Client: What surface does this minibinder cover on its target, a bacterial DUF2442 domain-containing protein?

Target sequence: MNPRVKDVKPNQDYTITLTFDNNEVKIFDMKPYLNKGIFEELNDINLFNTVKPFLGSIQWKNGQDLCPDTLYLDSKSLTKVSS

Starting binder: NHVSAEQIRRAAEAAEEALPLLERRIRERPTGTLFYLYRTTRELLERARRGDYEAYRDLLEIIRELAEAYPEEAEPFARYLQ

Backbone model:
């Protein structure tokens, strides 16, 4: 099983910063999703900002989520968060 | 590492009790995460029954996450957690 999301921060450019339970920090780009079905509502930044951790993945207030493996495999790595 | 027969039995019982919750939640709102958890729980259960320690550990993690997400529905499966 791939690492699972433990924290999420929405960014104003419609990316999300994901912290995984192995302490990796990655950026996931939501822009390709914003014209696709249930994700079209997320063009509203107020709704986009409702995202929170959910069952090893993320979920928005209106119930949109993504597969945990999609988040881990398709996100881009940032600098490792460690001391 | 190895998984004892008792550990396998408890994990299998927890998974069997959690699958109906996942099925019900999928019927109410089919989402990618719920479909992922349903398929993954079934796959991990099969591997754990064969003594796969990583599958047993991953299965318990999913069960714990479900108990945290749905605390009012957790009793049938959460009682198998340590």

Consultant: Mostly loops, around the target's hydrophobic L55 and acidic D65. The binder's second helix meets both, while its third reaches target M1, R4 and L55. All structures and outcomes here are computed predictions, plausible but untested by measurement. Each variant is compared with the template, the best design so far.

Client: What does T31Y/L34D/E65D/L66F do to the binder?

Consultant: Predicted binding is far weaker. In the template, binder T31 hydrogen-bonds to target D65, binder E65 forms a salt bridge with target R4, and binder L66 rests on target L55. The variant has no reliable placement. L34D may bring an unwelcome acid near target D65, but no replacement is isolated.

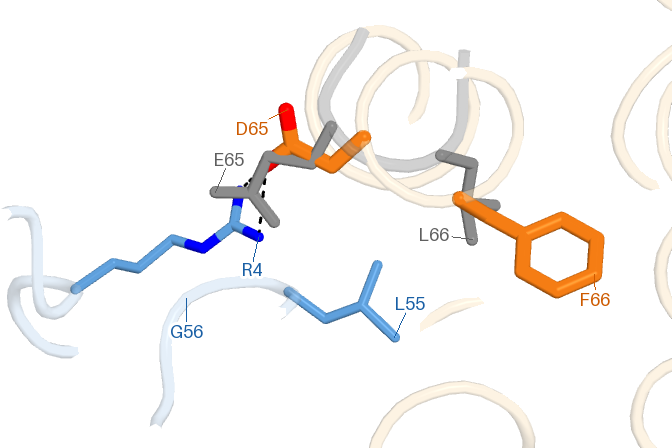
E65D/L66F near target R4, L55 and G56, with old side chains gray, new ones orange and target residues blue. The close-ups each come from a single predicted structure, whose polar contacts are dashed; the discussion ignores those that don't recur across predictions.

Client: And G32R, in the second helix?

Consultant: It ranks better and becomes the template. Arginine keeps glycine's backbone hydrogen bond to target D65 and adds packing against target F39, D65 and L66. Its long side chain probably covers surface that glycine leaves bare.

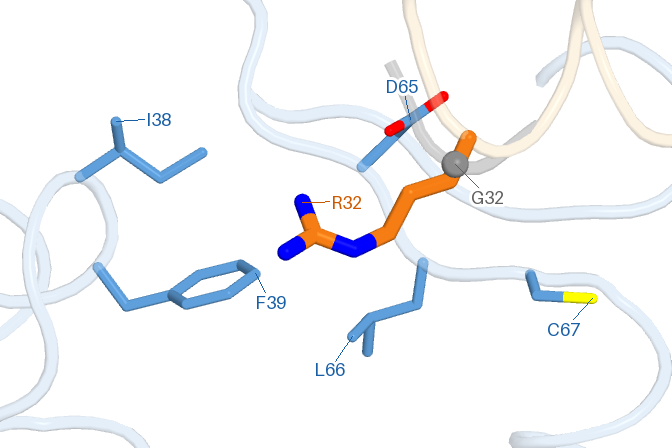
G32R beside target F39, D65 and L66.

Client: How about R29N/Y36F/L66V/A69W?

Consultant: That is a much poorer predicted binder, with no dependable bound structure. Phenylalanine lacks the hydroxyl that binder Y36 offers target D69, and asparagine may not reach the backbone of target N62 as binder R29 does. The other replacements alter side chains touching target L55, so the cause stays open.

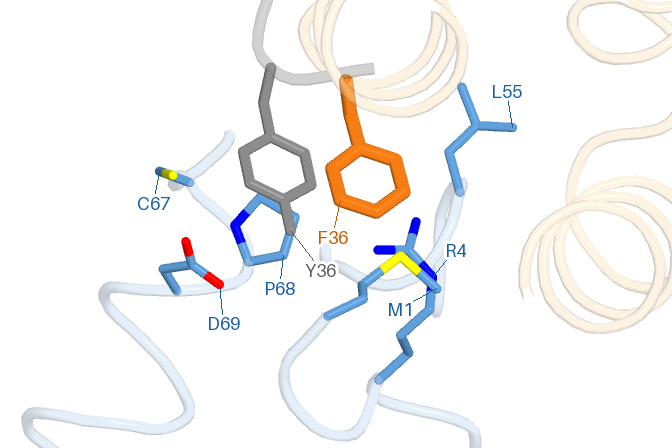
Y36F, overlaid on the template's pose, near target C67, P68 and D69.

Client: What happens with R32K/Y36R/E61R?

Consultant: Predicted affinity is far lower, and the new contacts are uncertain. Binder E61 no longer sets an acid near target D21, but losing the binder's Y36 ring from target C67, P68 and D69, or its R32 from target F39, may outweigh that.

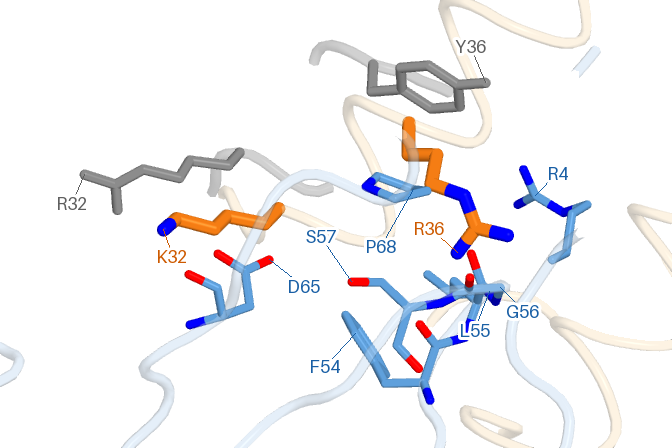
R32K/Y36R, overlaid on the template's pose, with target F54, D65 and P68.

Client: And R29K/R32A/D58E/L66N?

Consultant: It ranks far worse and cannot be placed with confidence. Alanine probably forfeits the packing of binder R32, while asparagine is a polar substitute for the leucine on target L55. The binder's hydrogen bonds from R29 and D58 to the target backbone may also suffer.

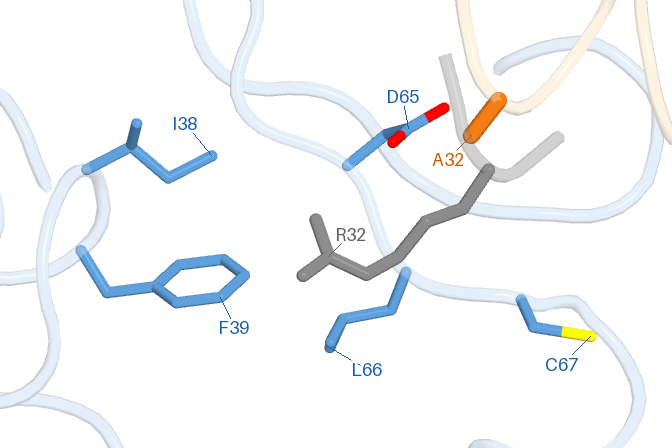
R32A, overlaid on the template's pose, near target F39, D65 and L66.

Client: What of R29E/Y36L/E65I/A69K?

Consultant: This set is predicted to weaken binding greatly, leaving the interface unresolved. It removes the ring lying on target P68 and the acid paired with target R4, and puts a charge where alanine touches target L55. Any of these could matter, as could the charge reversal at binder 29.

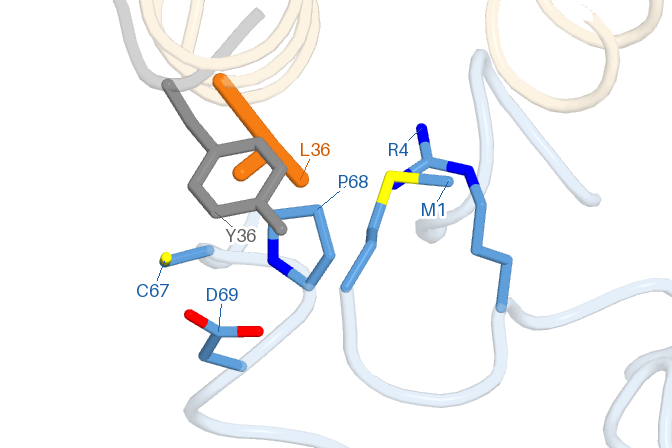
Y36L, overlaid on the template's pose, near target C67, P68 and D69.

Client: How does T33V fare, in the second helix?

Consultant: Predicted binding is much weaker, with no clear docking position. Binder T33 touches target F54 and L55 and hydrogen-bonds to target D65 and the backbone of target L66. Valine is similar in shape but has no hydroxyl, suggesting that this template depends on those side-chain bonds.

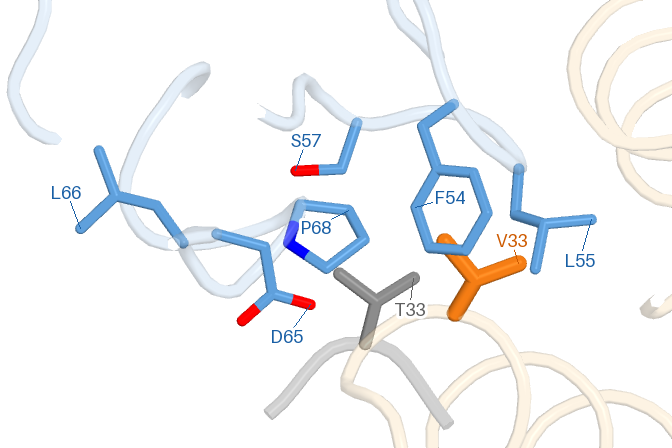
T33V, overlaid on the template's pose, among target F54, D65 and L66.

Client: And T33I?

Consultant: It also ranks far worse, without a trustworthy placement. Isoleucine lacks the hydroxyl too, and its extra hydrophobic bulk apparently does not compensate.

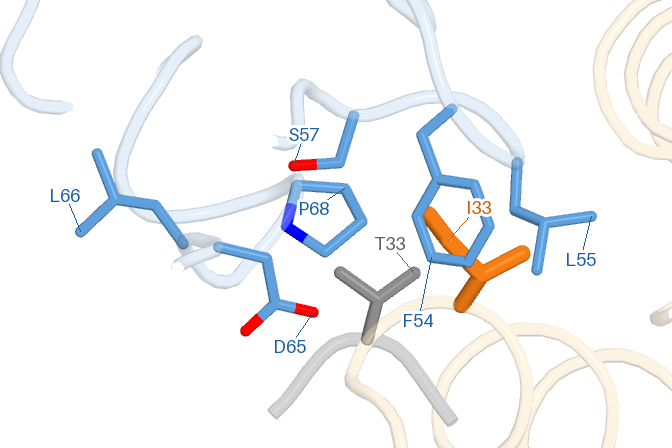
T33I, overlaid on the template's pose, among target F54, D65 and L66.

Client: What about P20A, in the first helix?

Consultant: Predicted binding is far stronger, making this the template. Neither residue makes a lasting target contact. Elsewhere, binder T33 gains packing on target S57, while binder E61 and E65 lose packing on target M1 and R4 respectively. Those shifts hardly explain the gain. Proline disrupts helical hydrogen bonding, so alanine may steady the fold.

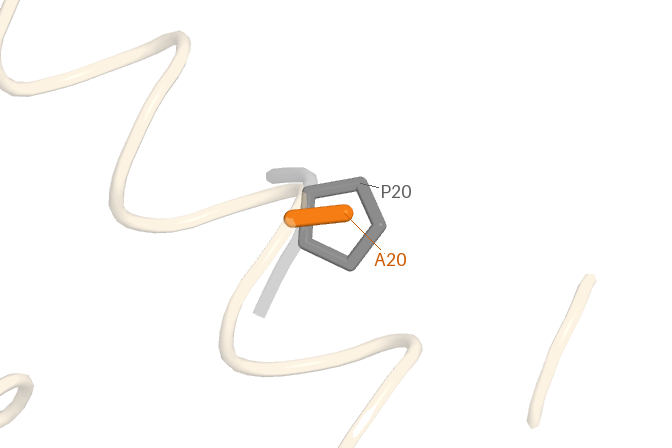
P20A in the binder, with no target residue close enough to draw.

Client: And E61Q, in the third helix?

Consultant: It ranks worse. Binder E61 forms a salt bridge with target R4 in this template, despite lying near the like charge of target D21. Glutamine hydrogen-bonds to D21 instead, which seems not to repay the lost bridge.

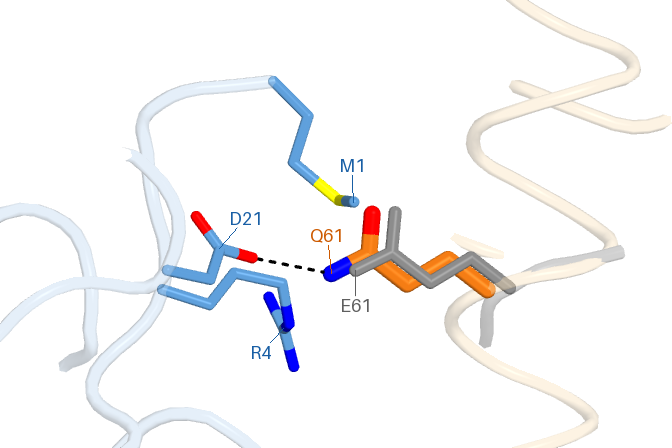
E61Q near target M1, R4 and D21.

Client: What does Y36E do?

Consultant: Predicted affinity is much lower, and no convincing complex emerges. Tyrosine lies across target C67, P68 and D69. Glutamate gives up that broad ring and may be repelled by the target's D69.

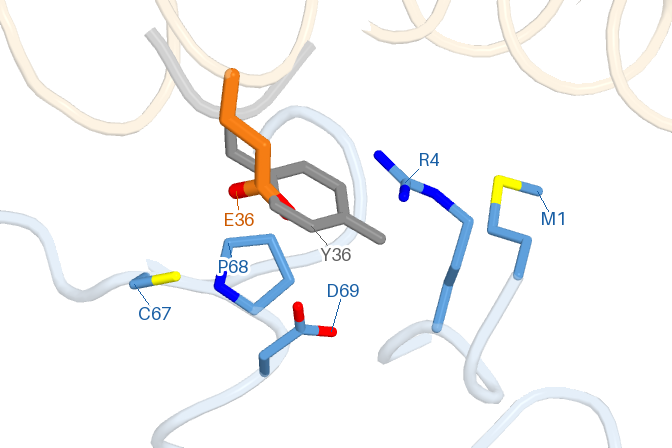
Y36E beside target C67, P68 and D69.

Client: How about T33V/E61Q/L66W?

Consultant: It is a far poorer predicted binder. Valine keeps the backbone hydrogen bond to target D65 but loses threonine's side-chain bonds. Glutamine trades the bridge to target R4 for a bond to target D21, and tryptophan takes over leucine's contact with target L55. The lost polar contacts are plausible causes.

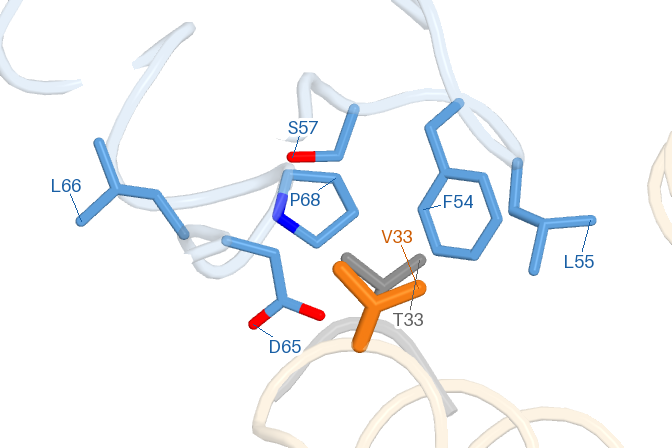
T33V among target F54, L55, D65 and L66.

Client: And L37I, in the second helix?

Consultant: It is predicted to weaken binding sharply. Binder L37 sits against target L55, whereas the variant's contacts are unclear. Isoleucine branches closer to the backbone, which may suit either that fit or the helix less well.

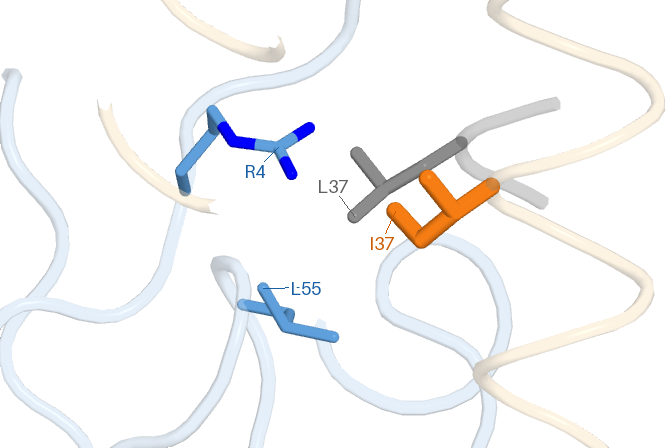
L37I near target R4 and L55.

Client: What happens with T33V/F35I/L60Y/E61Q?

Consultant: Predicted affinity is higher, and all four enter the template. Binder V33 loses the hydroxyl's bonds but nestles against target F54, L55 and D65. Binder Q61 hydrogen-bonds to target D21, both it and binder E65 lean on target R4, and binder R29 gains contact with target G63. T33V and E61Q each rank worse alone, so F35I or L60Y may change how the helices settle, although neither position consistently touches the target.

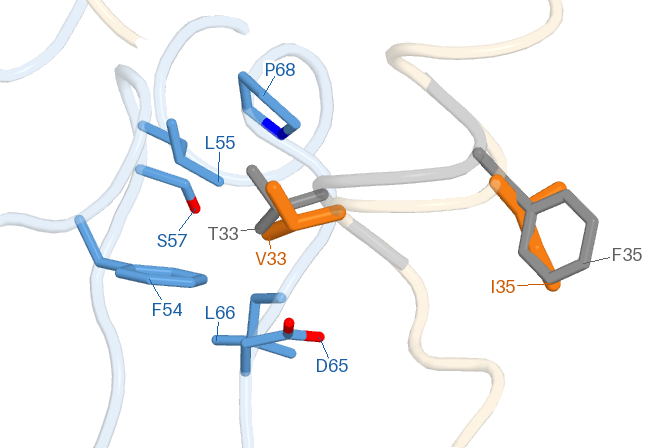
T33V/F35I with target F54, L55 and D65.

Client: And E65Y, in the third helix?

Consultant: That ranks far worse, with its position on the target uncertain. Binder E65 touches target R4 and L55 and pairs with the arginine's charge. Tyrosine cannot make that salt bridge, a likely reason.

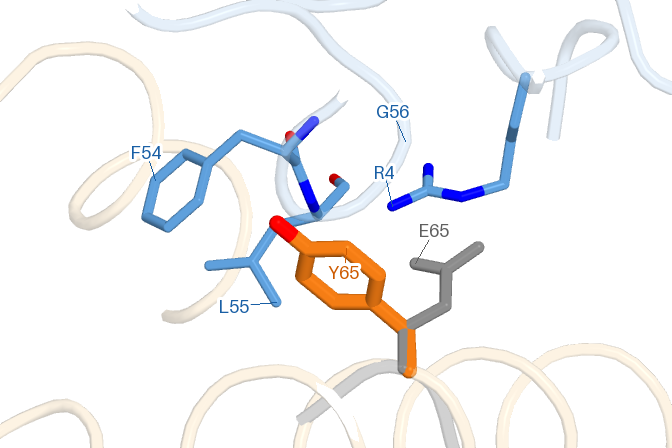
E65Y, overlaid on the template's pose, near target R4 and L55.

Client: What about Y70F, in the following loop?

Consultant: Predicted binding is about the same, so the template stays. Phenylalanine keeps the contact with target L55 and adds target F54. The hydroxyl appears dispensable.

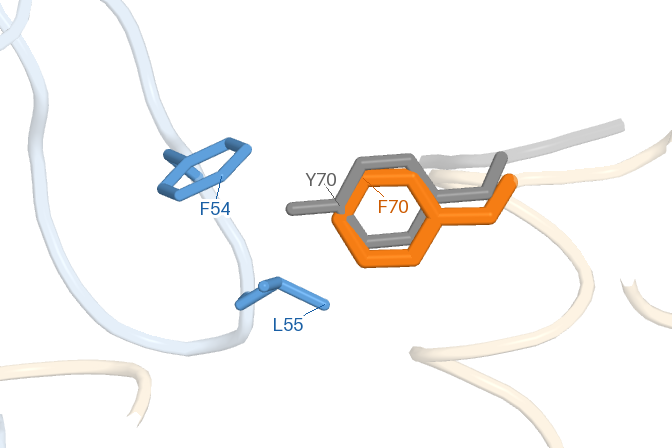
Y70F beside target F54 and L55.

Client: And L66W/Y70F/Y80F?

Consultant: This is a better predicted binder and becomes the template. Binder W66 covers target L55 in place of leucine, binder F70 reaches target F54 as well as L55, and binder E65 loses its L55 contact. Binder position 80, in the fourth helix, has no persistent target contact. Since Y70F alone is neutral, tryptophan's broader face or an internal effect of Y80F may contribute, but neither is isolated.

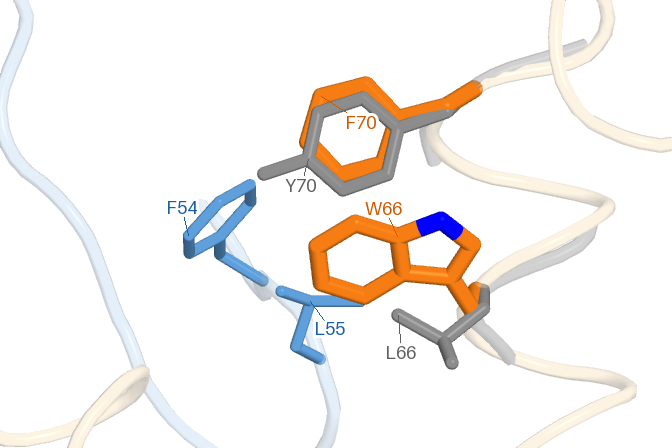
L66W/Y70F beside target F54 and L55.

Client: How does R32W fare?

Consultant: Predicted binding is far weaker, with no reliable bound arrangement. Binder R32 lies along target F39 and L66. A rigid, bulky ring may not fit there, and it removes a positive charge near target D65.

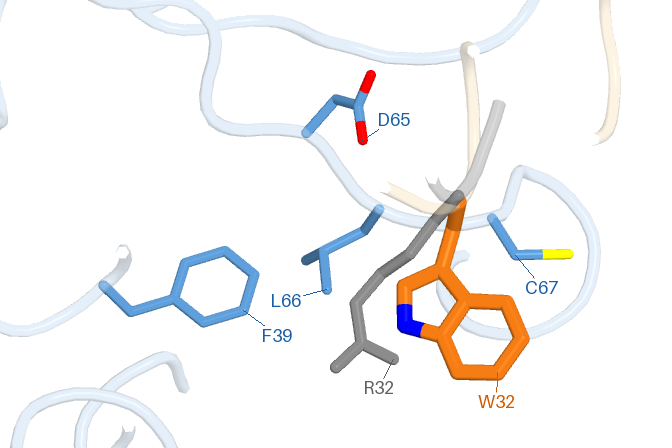
R32W near target F39, D65 and L66.

Client: Which design is best overall?

Consultant: The one carrying P20A/G32R/T33V/F35I/L60Y/E61Q/L66W/Y70F/Y80F. It ranks far better than the start, and its interface is confidently predicted.

Its sequence: NHVSAEQIRRAAEAAEEALALLERRIRERPTRVLIYLYRTTRELLERARRGDYEAYRDLYQIIREWAEAFPEEAEPFARFLQ

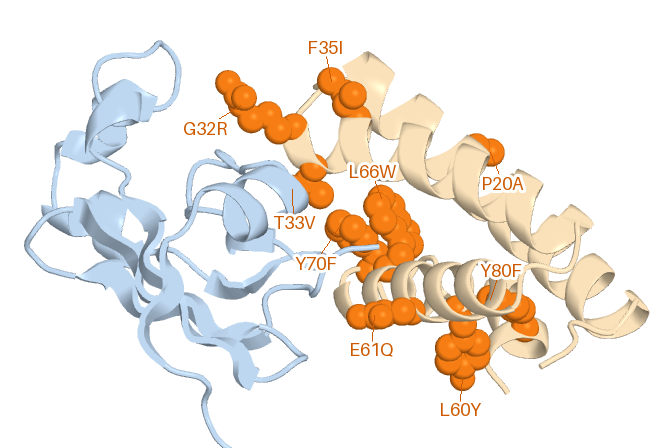
The whole final complex, with the target pale blue, the binder pale orange and side chains that differ from the start as orange spheres.

Client: So what does this target want from a binder?

Consultant: The predictions favor hydrophobic cover for target L55 and F54, supplied by binder V33, L37, W66, A69 and F70. Around target D65, they favor hydrogen bonds from binder T31 and the backbone at 32 and 33, with arginine at 32 reaching target F39 and tyrosine at 36 lying over target P68. Binder E65 supplies the acid for target R4. Binder R29 holds the backbone of target N62, Q61 bonds to target D21, and D58 and I62 meet target M1, though their separate worth is unclear. Away from the interface, alanine is favored over proline at binder 20.

They disfavor tryptophan at binder 32, glutamate at 36, isoleucine at 37 and tyrosine at 65. Valine at 33 and glutamine at 61 are favored only alongside F35I/L60Y; otherwise, threonine and glutamate rank better.